# Substitutions in a minibinder against an L,D-TPase domain

The target was an L,D-TPase catalytic domain-containing protein from Chloroflexota.

Target sequence: MPTDTATATDTPWPTNTPKPYSAEQQKIPQTSSDLSGHWIDVNLSEQRLYAYDGATLVSSFLVSTGTSAHPTVTGTYAVYVKYVYTDMRGPGYYLPDVPYTMYFYQGYGIHGTYWHDNFGTPMSHGCVNMRTSEAEWVFNFSKVGTPVIVHY

Starting binder: MSEFEKLKEELNLNLLAPEFIELFKEMFNHYKKSEENKKKVINYIDGFAYGYPPGFEPKTPEIQDETMEKFKKRLKKIAKKRIKKLKKEEKKQ

Backbone model:
């Protein structure tokens, strides 16, 4: 299911945040992303995020991705929304002011992390946790539409 | 060991910045006498430490009282202060 890339259309959320798409609600494209410009490769086995411009590696960073119980979804995706700060909340939890957040599929995102520094080891319920300054760099490197490829 | 120390071990909370661990200790100790509220606090702390993508979070009801709102306000203050600290420290490298 979560291996497919969601394409955002005009689907505003009842709140002021963009609505994550469920797989049942999405027409997920099966085509390859355009990798001739800036794009992101997340290697779950290595716990590293690689920033590319075409075939040129620009930078790489240690990250913390989902645990085996809550894995980061593999597949080919694209950044569909960016927030300099966003709250991540739901019934029974509240993670305020998460910095430099880019969502790429449903509620899965790449973001800064102020609550731990255990990068290089899986430690999330699915998102790609980055050091805050490195998340800022990747945020500025990226735009809506930047491909995000997640794999082992 | 204390009940909170067992929770710290179970959730690997010693990986968190210390100011969050101290806040969660206060929160847990406040609510631990009610098994229902204790479970809600454990789920709250787990969600904070590990996060959930929006829409994938557990559907555990939130504690709805004034004391929990005070804890959430303190949490947001600590988060803002720590974000500023990290941006300053990390950019000086």
């Amino acid at each position: 299911m979560p291996t497919d890339t969601a394409t955002a259309t005009d689907t505003p959320w009842p709140t002021n945040t963009p609505k994550p798409y469920s797989a049942e609600q999405q027409k997920i494209p099966q085509t390859s992303s355009d990798l001739s410009g800036h794009w992101i490769d997340v290697n779950l086995s290595e716990q590293r995020l690689y920033a590319y411009d075409g075939a040129t590696l620009v930078s790489s960073f240690l990250v913390s991705t989902g645990t085996s119980a809550h894995p980061t979804v593999t597949g080919t995706y694209a950044v569909y929304v960016k927030y300099v700060y966003t709250d991540m909340r739901g019934p029974g939890y509240y993670l305020p002011d998460v910095p430099y957040t880019m969502y790429f599929y449903q509620g899965y995102g790449i973001h800064g992390t102020y609550w731990h520094d255990n990068f290089g080891t899986p430690m999330s319920h699915g998102c790609v946790n980055m050091r805050t300054s490195e998340a800022e760099w990747v945020f500025n490197f990226s735009k809506v539409g930047t491909p995000v490829i997640v794999h082992y | 060991m204390s009940e909170f120390e067992k929770l710290k071990e179970e959730l690997n909370l010693n990986l968190l910045a210390p100011e969050f661990i101290e806040l969660f200790k206060e929160m847990f100790n406040h609510y631990k006498k009610s098994e229902e509220n204790k479970k809600k606090v454990i789920n709250y702390i787990d969600g904070f430490a590990y996060g959930y993508p929006p829409g994938f979070e557990p559907k555990t009801p939130e504690i709805q009282d004034e004391t929990m709102e005070k804890f959430k306000k303190r949490l947001k203050k600590i988060a803002k202060k720590r974000i500023k600290k990290l941006k300053k420290e990390e950019k000086k490298q």

All structures and binding effects described here were inferred by computation, and none was observed experimentally.

1. Thr60Lys changed a binder loop residue whose backbone hydrogen-bonded to that of target Gly92. Once the substitution was made, the binder was predicted to grip more loosely than the starting design, which remained the baseline. The mutant could not be placed reliably on the target, so no contacts were available to explain the loss.

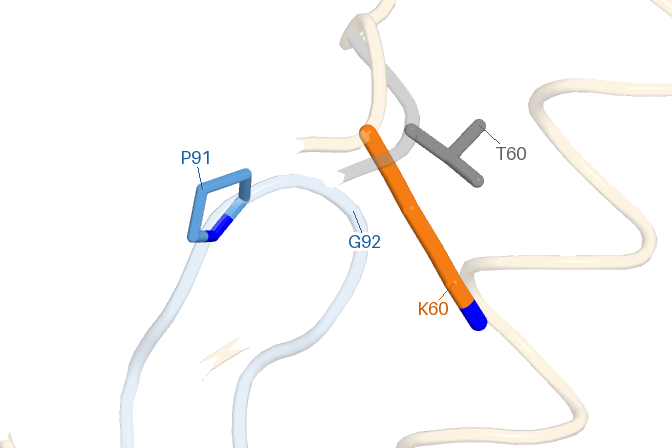
Thr60Lys beside target Pro91 and Gly92, with the old side chain gray, the new one orange and target residues blue. Dashes in these pictures mark polar contacts in a single prediction; some don't hold up in repeat predictions, and the text doesn't count them.

2. Tyr50Phe removed the hydroxyl from a residue in binder helix 3 that lay against target Met123, Ser124 and His125. The substitution was computed to be binding-neutral and was not kept. Phenylalanine lost Ser124 but retained the other packing and the backbone hydrogen bond with His125, suggesting that the hydroxyl contributed little.

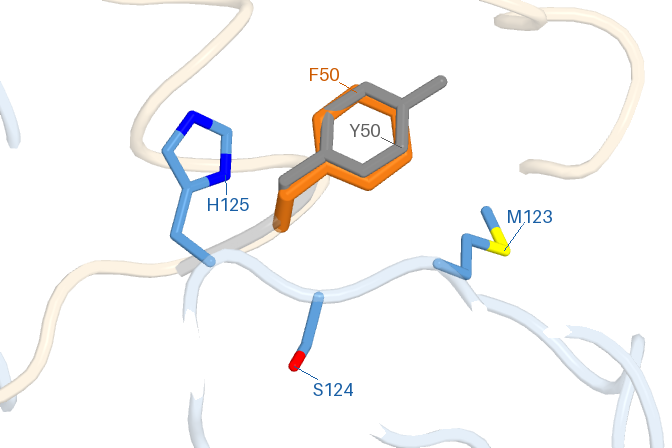
Tyr50Phe with target Met123, Ser124 and His125.

3. Leu86Phe enlarged a side chain in binder helix 4 that rested on target Tyr114. Relative to the baseline, predicted affinity was lowered, and leucine stayed. The modelled complex was too uncertain to read, though a rigid ring may have been hard to accommodate beside Tyr114.

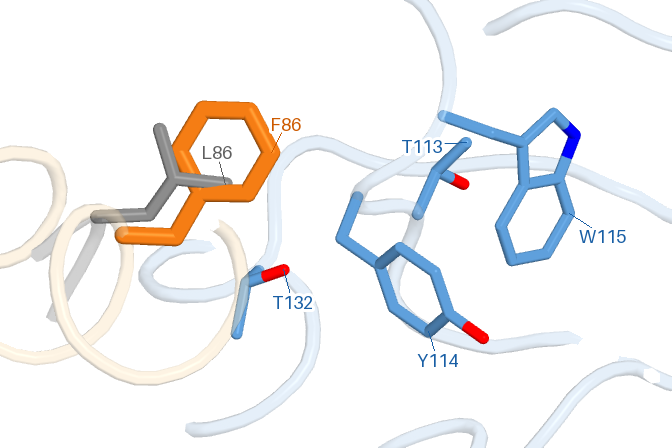
Leu86Phe with target Thr113, Tyr114, Trp115 and Thr132.

4. Leu86Gln replaced the same leucine on target Tyr114 with a flexible amide. This mutant's predicted affinity rose above that of the start, and it became the baseline. Glutamine still lay against Tyr114, reached target Thr132, and hydrogen-bonded to both Thr132 and the Thr113 backbone. These polar contacts plausibly accounted for the gain in this background.

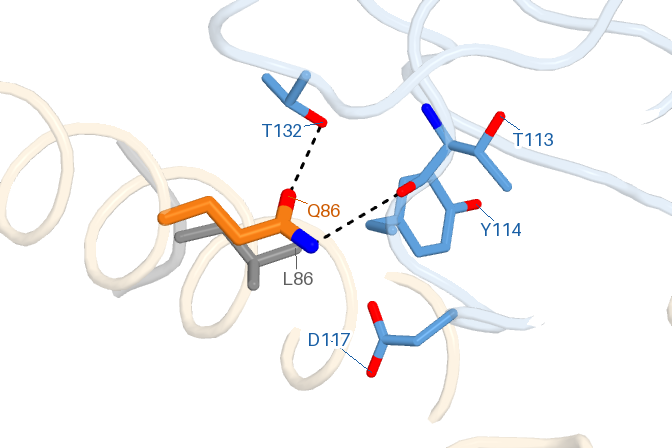
Leu86Gln with target Thr113, Tyr114, Asp117 and Thr132.

5. Leu15Glu put an acid at a binder loop position that touched target Asn118 and Met123. The modelled grip loosened, and the mutant was dropped. Glutamate kept Met123 and hydrogen-bonded to Asn118, but elsewhere binder Asp46, Ala49 and Tyr52 lost hydrogen bonds to the target. Those losses, or a negative charge near target Asp117, may have outweighed the new bond.

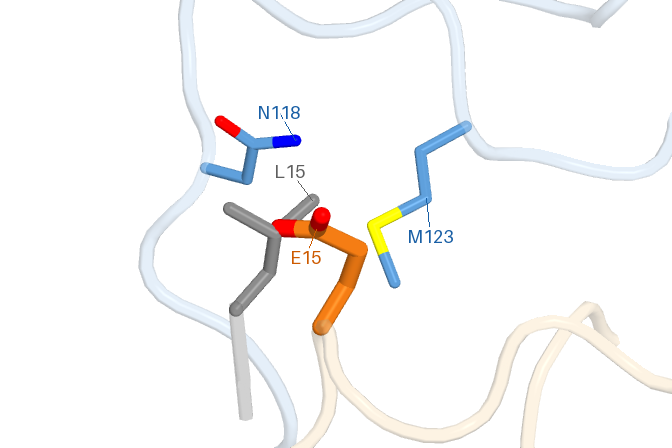
Leu15Glu with target Asn118 and Met123.

6. Ala49His added a ring in binder helix 3, where the alanine backbone hydrogen-bonded to target Trp115. The substitution tended to worsen predicted binding and was set aside. Histidine leaned on target His125, the bond to Trp115 disappeared, and the binder shifted, with its Leu16 also leaving Trp115. The original seating probably depended on a small residue here.

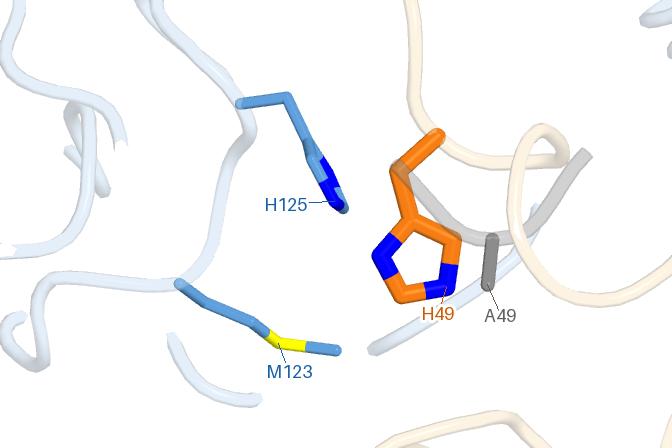
Ala49His with target Met123 and His125, the old binder superimposed on the new pose.

7. Gln86Tyr replaced the binder amide that contacted target Thr113, Tyr114 and Thr132. With tyrosine in place, the binder was expected to hold far more loosely than the baseline, so glutamine stayed. No trustworthy arrangement of the complex emerged. Taken with the phenylalanine mutant, this suggested that the site had too little room for an aromatic ring.

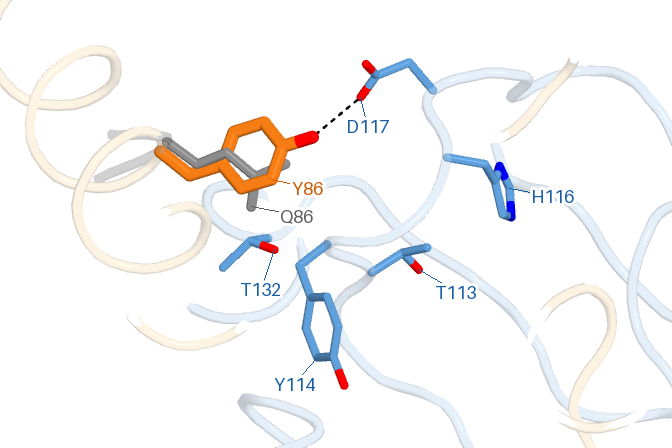
Gln86Tyr with target Thr113, Tyr114, His116, Asp117 and Thr132.

8. Tyr52Asp removed a binder loop ring that sat against target His70 and His125 and hydrogen-bonded to the latter. It was a predicted loss for binding and was not kept. Aspartate preserved the backbone hydrogen bond to target Tyr93 and touched that residue, but engaged neither histidine. It was probably too short to replace the tyrosine's reach and flat surface.

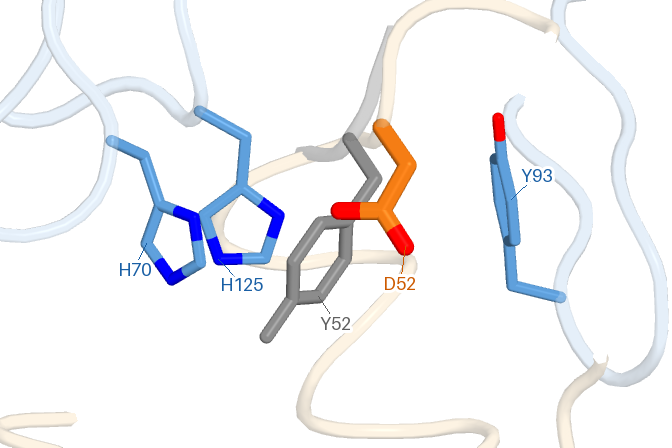
Tyr52Asp with target His70, Tyr93 and His125.

9. Phe48Ile altered a residue of binder helix 3 nestled among target Leu95, Tyr114 and Trp115. Computed affinity fell relative to the baseline, and phenylalanine was retained. Isoleucine made a backbone hydrogen bond to Trp115, but its packing was confined to Leu95. The smaller, branched side chain apparently could not span this hydrophobic patch to the aromatic residues.

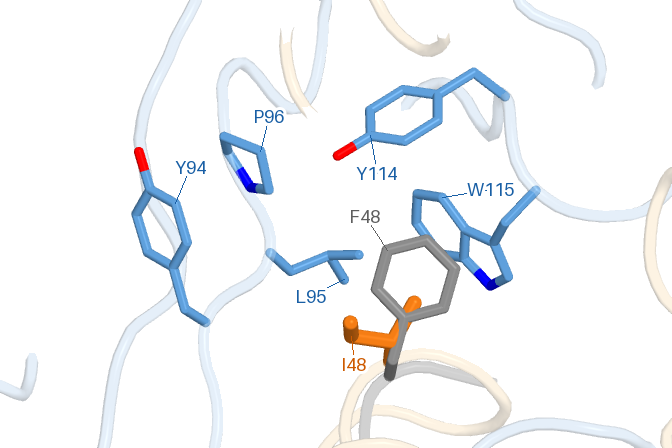
Phe48Ile with target Tyr94, Leu95, Pro96, Tyr114 and Trp115.

10. Gln86Val shortened the binder side chain that lay on target Tyr114 and hydrogen-bonded to Thr113 and Thr132. The mutant's predicted affinity sank below the baseline, which stood. Valine only grazed Tyr114 and Thr132 and made neither bond. It seemed to lack the length needed to pack properly here.

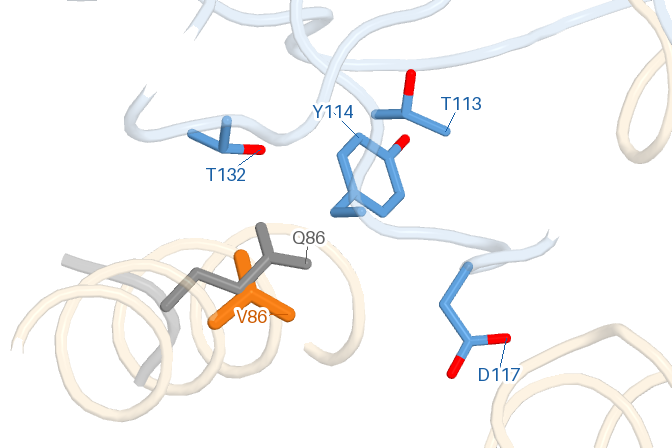
Gln86Val with target Thr113, Tyr114, Asp117 and Thr132.

11. Lys76Trp replaced a lysine in binder helix 4 that ran along target Pro96 and formed a salt bridge with Asp97. The computed grip loosened greatly, and the substitution was discarded. The binder's position was left poorly defined. A likely cause was the exchange of a flexible positive charge for a bulky neutral ring beside an acidic partner.

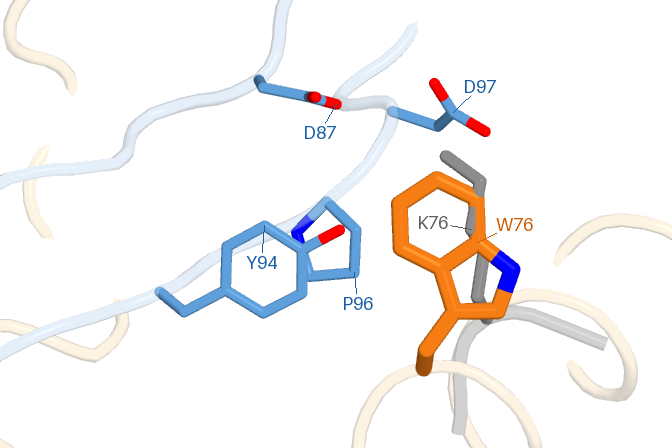
Lys76Trp with target Asp87, Tyr94, Pro96 and Asp97.

12. Pro54His changed a binder loop proline that rested against target Tyr103 and Gly107. It tended to weaken modelled binding, so proline stayed. Histidine kept both contacts and added a backbone hydrogen bond with Gly107, but nearby binder Phe56 came away from target Gln106 and Tyr108. Proline's rigidity may have held the loop in a shape that presented Phe56.

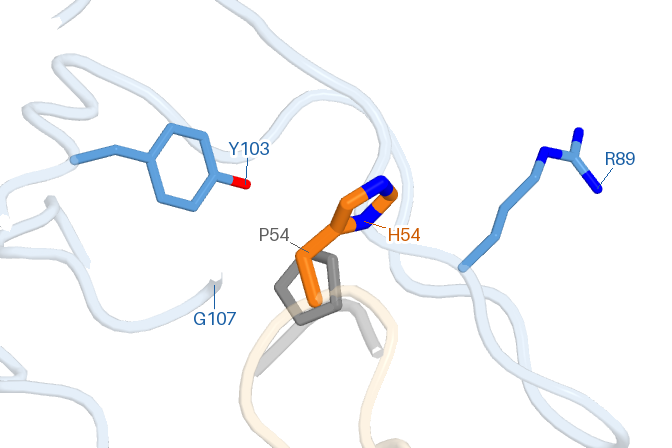
Pro54His with target Arg89, Tyr103 and Gly107.

13. Leu15Lys + Tyr44Phe changed the binder loop leucine on target Asn118 and Met123, along with a helix 3 tyrosine on target Gly92, Tyr93 and Tyr94. Once both were made, the binder was predicted to grip far more tightly, and this mutant became the baseline. Lysine kept the leucine's partners, phenylalanine retained only Tyr94, and binder Tyr50 gained target Thr67. These contacts did not readily explain so large a gain. A positive charge near target Asp117 would fit the earlier loss with glutamate, but neither substitution was tested alone, so neither could be given the credit.

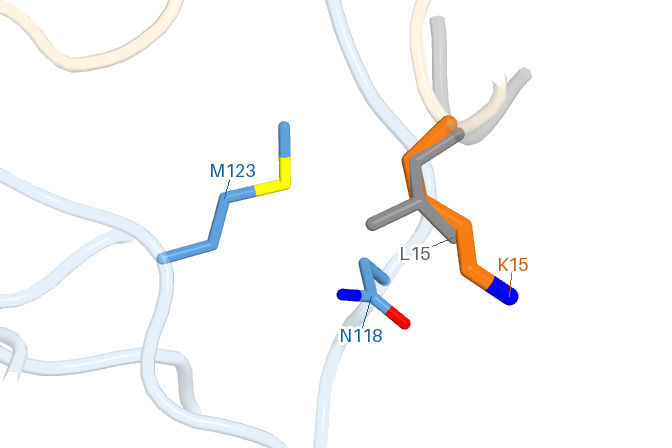
Leu15Lys with target Asn118 and Met123.

14. Pro53Met + Lys80Tyr replaced a binder loop proline tucked among target Gly107, Tyr108, His125, Gly126 and Cys127, and a helix 4 lysine salt-bridged to target Asp97. The pair was a large predicted loss for binding and was dropped. Methionine held only His125, while tyrosine found no lasting partner. Poorer filling of the proline's pocket, the missing salt bridge, or both could have been responsible.

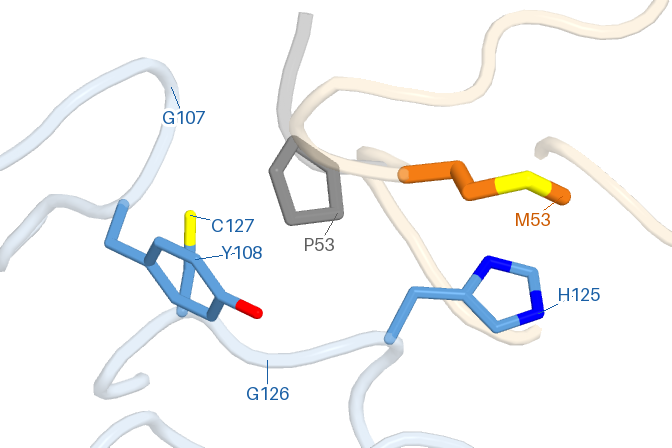
Pro53Met with target Gly107, Tyr108, His125, Gly126 and Cys127.

15. Gln86Leu restored the original binder residue where glutamine touched target Tyr114 and hydrogen-bonded to Thr113 and Thr132. Relative to the baseline, predicted affinity was raised, and leucine was carried forward. It contacted only Tyr114, but binder Phe44 and Glu57 now reached target Tyr93, and the backbone of binder Phe48 bonded to target Trp115. The order of leucine and glutamine had thus reversed since the fourth mutant. With Lys15 and Phe44 in the binder, better seating elsewhere may have been worth more than the amide's bonds.

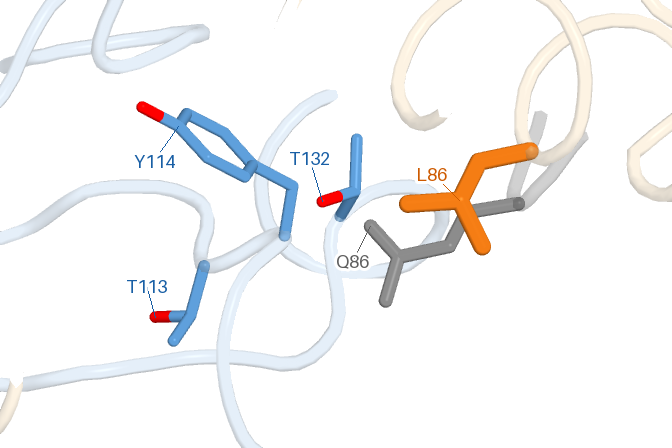
Gln86Leu with target Thr113, Tyr114 and Thr132.

16. Asp46Arg reversed the charge of a residue in binder helix 3 that hydrogen-bonded to target His125. The mutant's computed affinity stayed about level with the baseline, and aspartate was kept. Arginine made no persistent contact, while binder Lys76 gained a salt bridge with target Asp87. Either the aspartate's bond mattered little or changes elsewhere offset its loss.

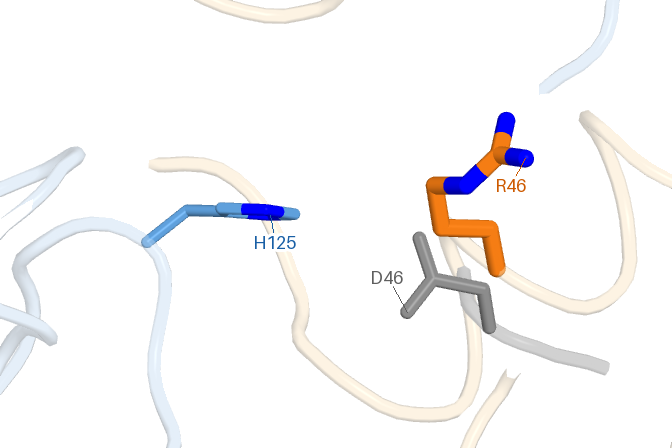
Asp46Arg with target His125.

17. Lys15Tyr put an aromatic ring where the binder lysine lay against target Asn118 and Met123. The predicted grip loosened, and lysine remained. Tyrosine kept both partners and added target His116, though binder Phe44 lost target Tyr93. The extra packing perhaps failed to make up for removing a positive charge near target Asp117.

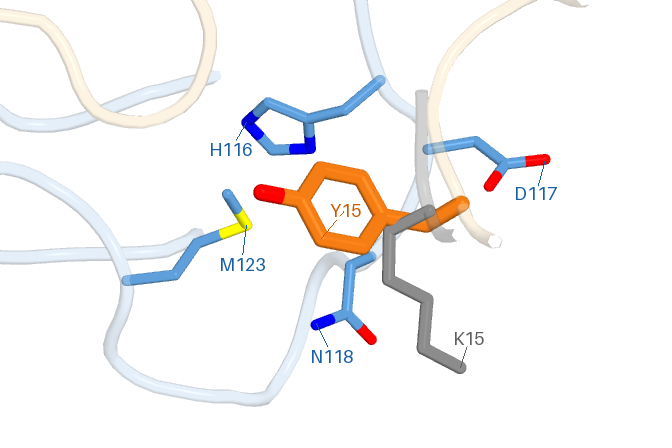
Lys15Tyr with target His116, Asp117, Asn118 and Met123.

18. Lys15Gly + Tyr52Ser trimmed the binder lysine on target Asn118 and Met123 and the binder tyrosine on target Tyr93 and His125. Together they worsened predicted binding greatly, leaving the baseline unchanged. Glycine merely brushed the target loop from Trp115 to Asn118. Serine kept the hydrogen bonds to Tyr93 and His125 without the packing, and binder Pro53 lost target Gly126 and Cys127. Reduced packing was a likely cause, although the cost could not be divided between the substitutions.

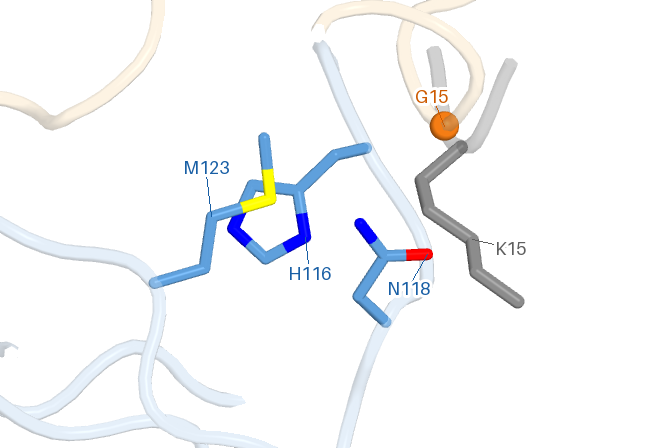
Lys15Gly with target His116, Asn118 and Met123.

The best design overall was the fifteenth mutant, which differed from the start only by Leu15Lys + Tyr44Phe. It was predicted to bind far better than the start, and its interface was modelled with confidence.

Final binder: MSEFEKLKEELNLNKLAPEFIELFKEMFNHYKKSEENKKKVINFIDGFAYGYPPGFEPKTPEIQDETMEKFKKRLKKIAKKRIKKLKKEEKKQ

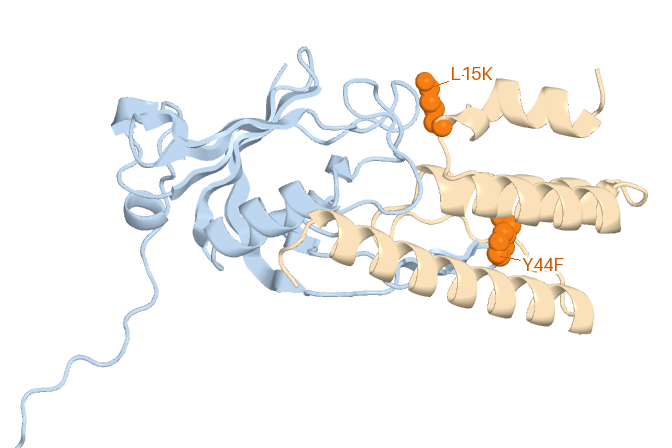
The final complex, with the target pale blue, the binder pale orange and the side chains that differ from the start as orange spheres.

The predictions favored a binder that covered target Tyr114, Trp115 and His125 with rings and backbone hydrogen bonds. On the binder, that meant an aromatic Phe48, a small Ala49, either tyrosine or phenylalanine at position 50, and Tyr52, followed by prolines at 53 and 54, although Pro53 was changed only in a pair. They also favored Lys15 together with Phe44, and Lys76 facing target Asp97. Binder position 86 did best with a medium-length, nonaromatic side chain, leucine or glutamine according to the background, whereas position 46 tolerated a charge reversal.

The predictions disfavored aromatic bulk at binder positions 49, 76 and 86, valine at 86, glutamate or tyrosine at 15, histidine at 54, lysine at 60, and smaller replacements for the rings at 48 and 52. An added hydrogen bond was no assurance of better predicted binding when other contacts were lost along with it.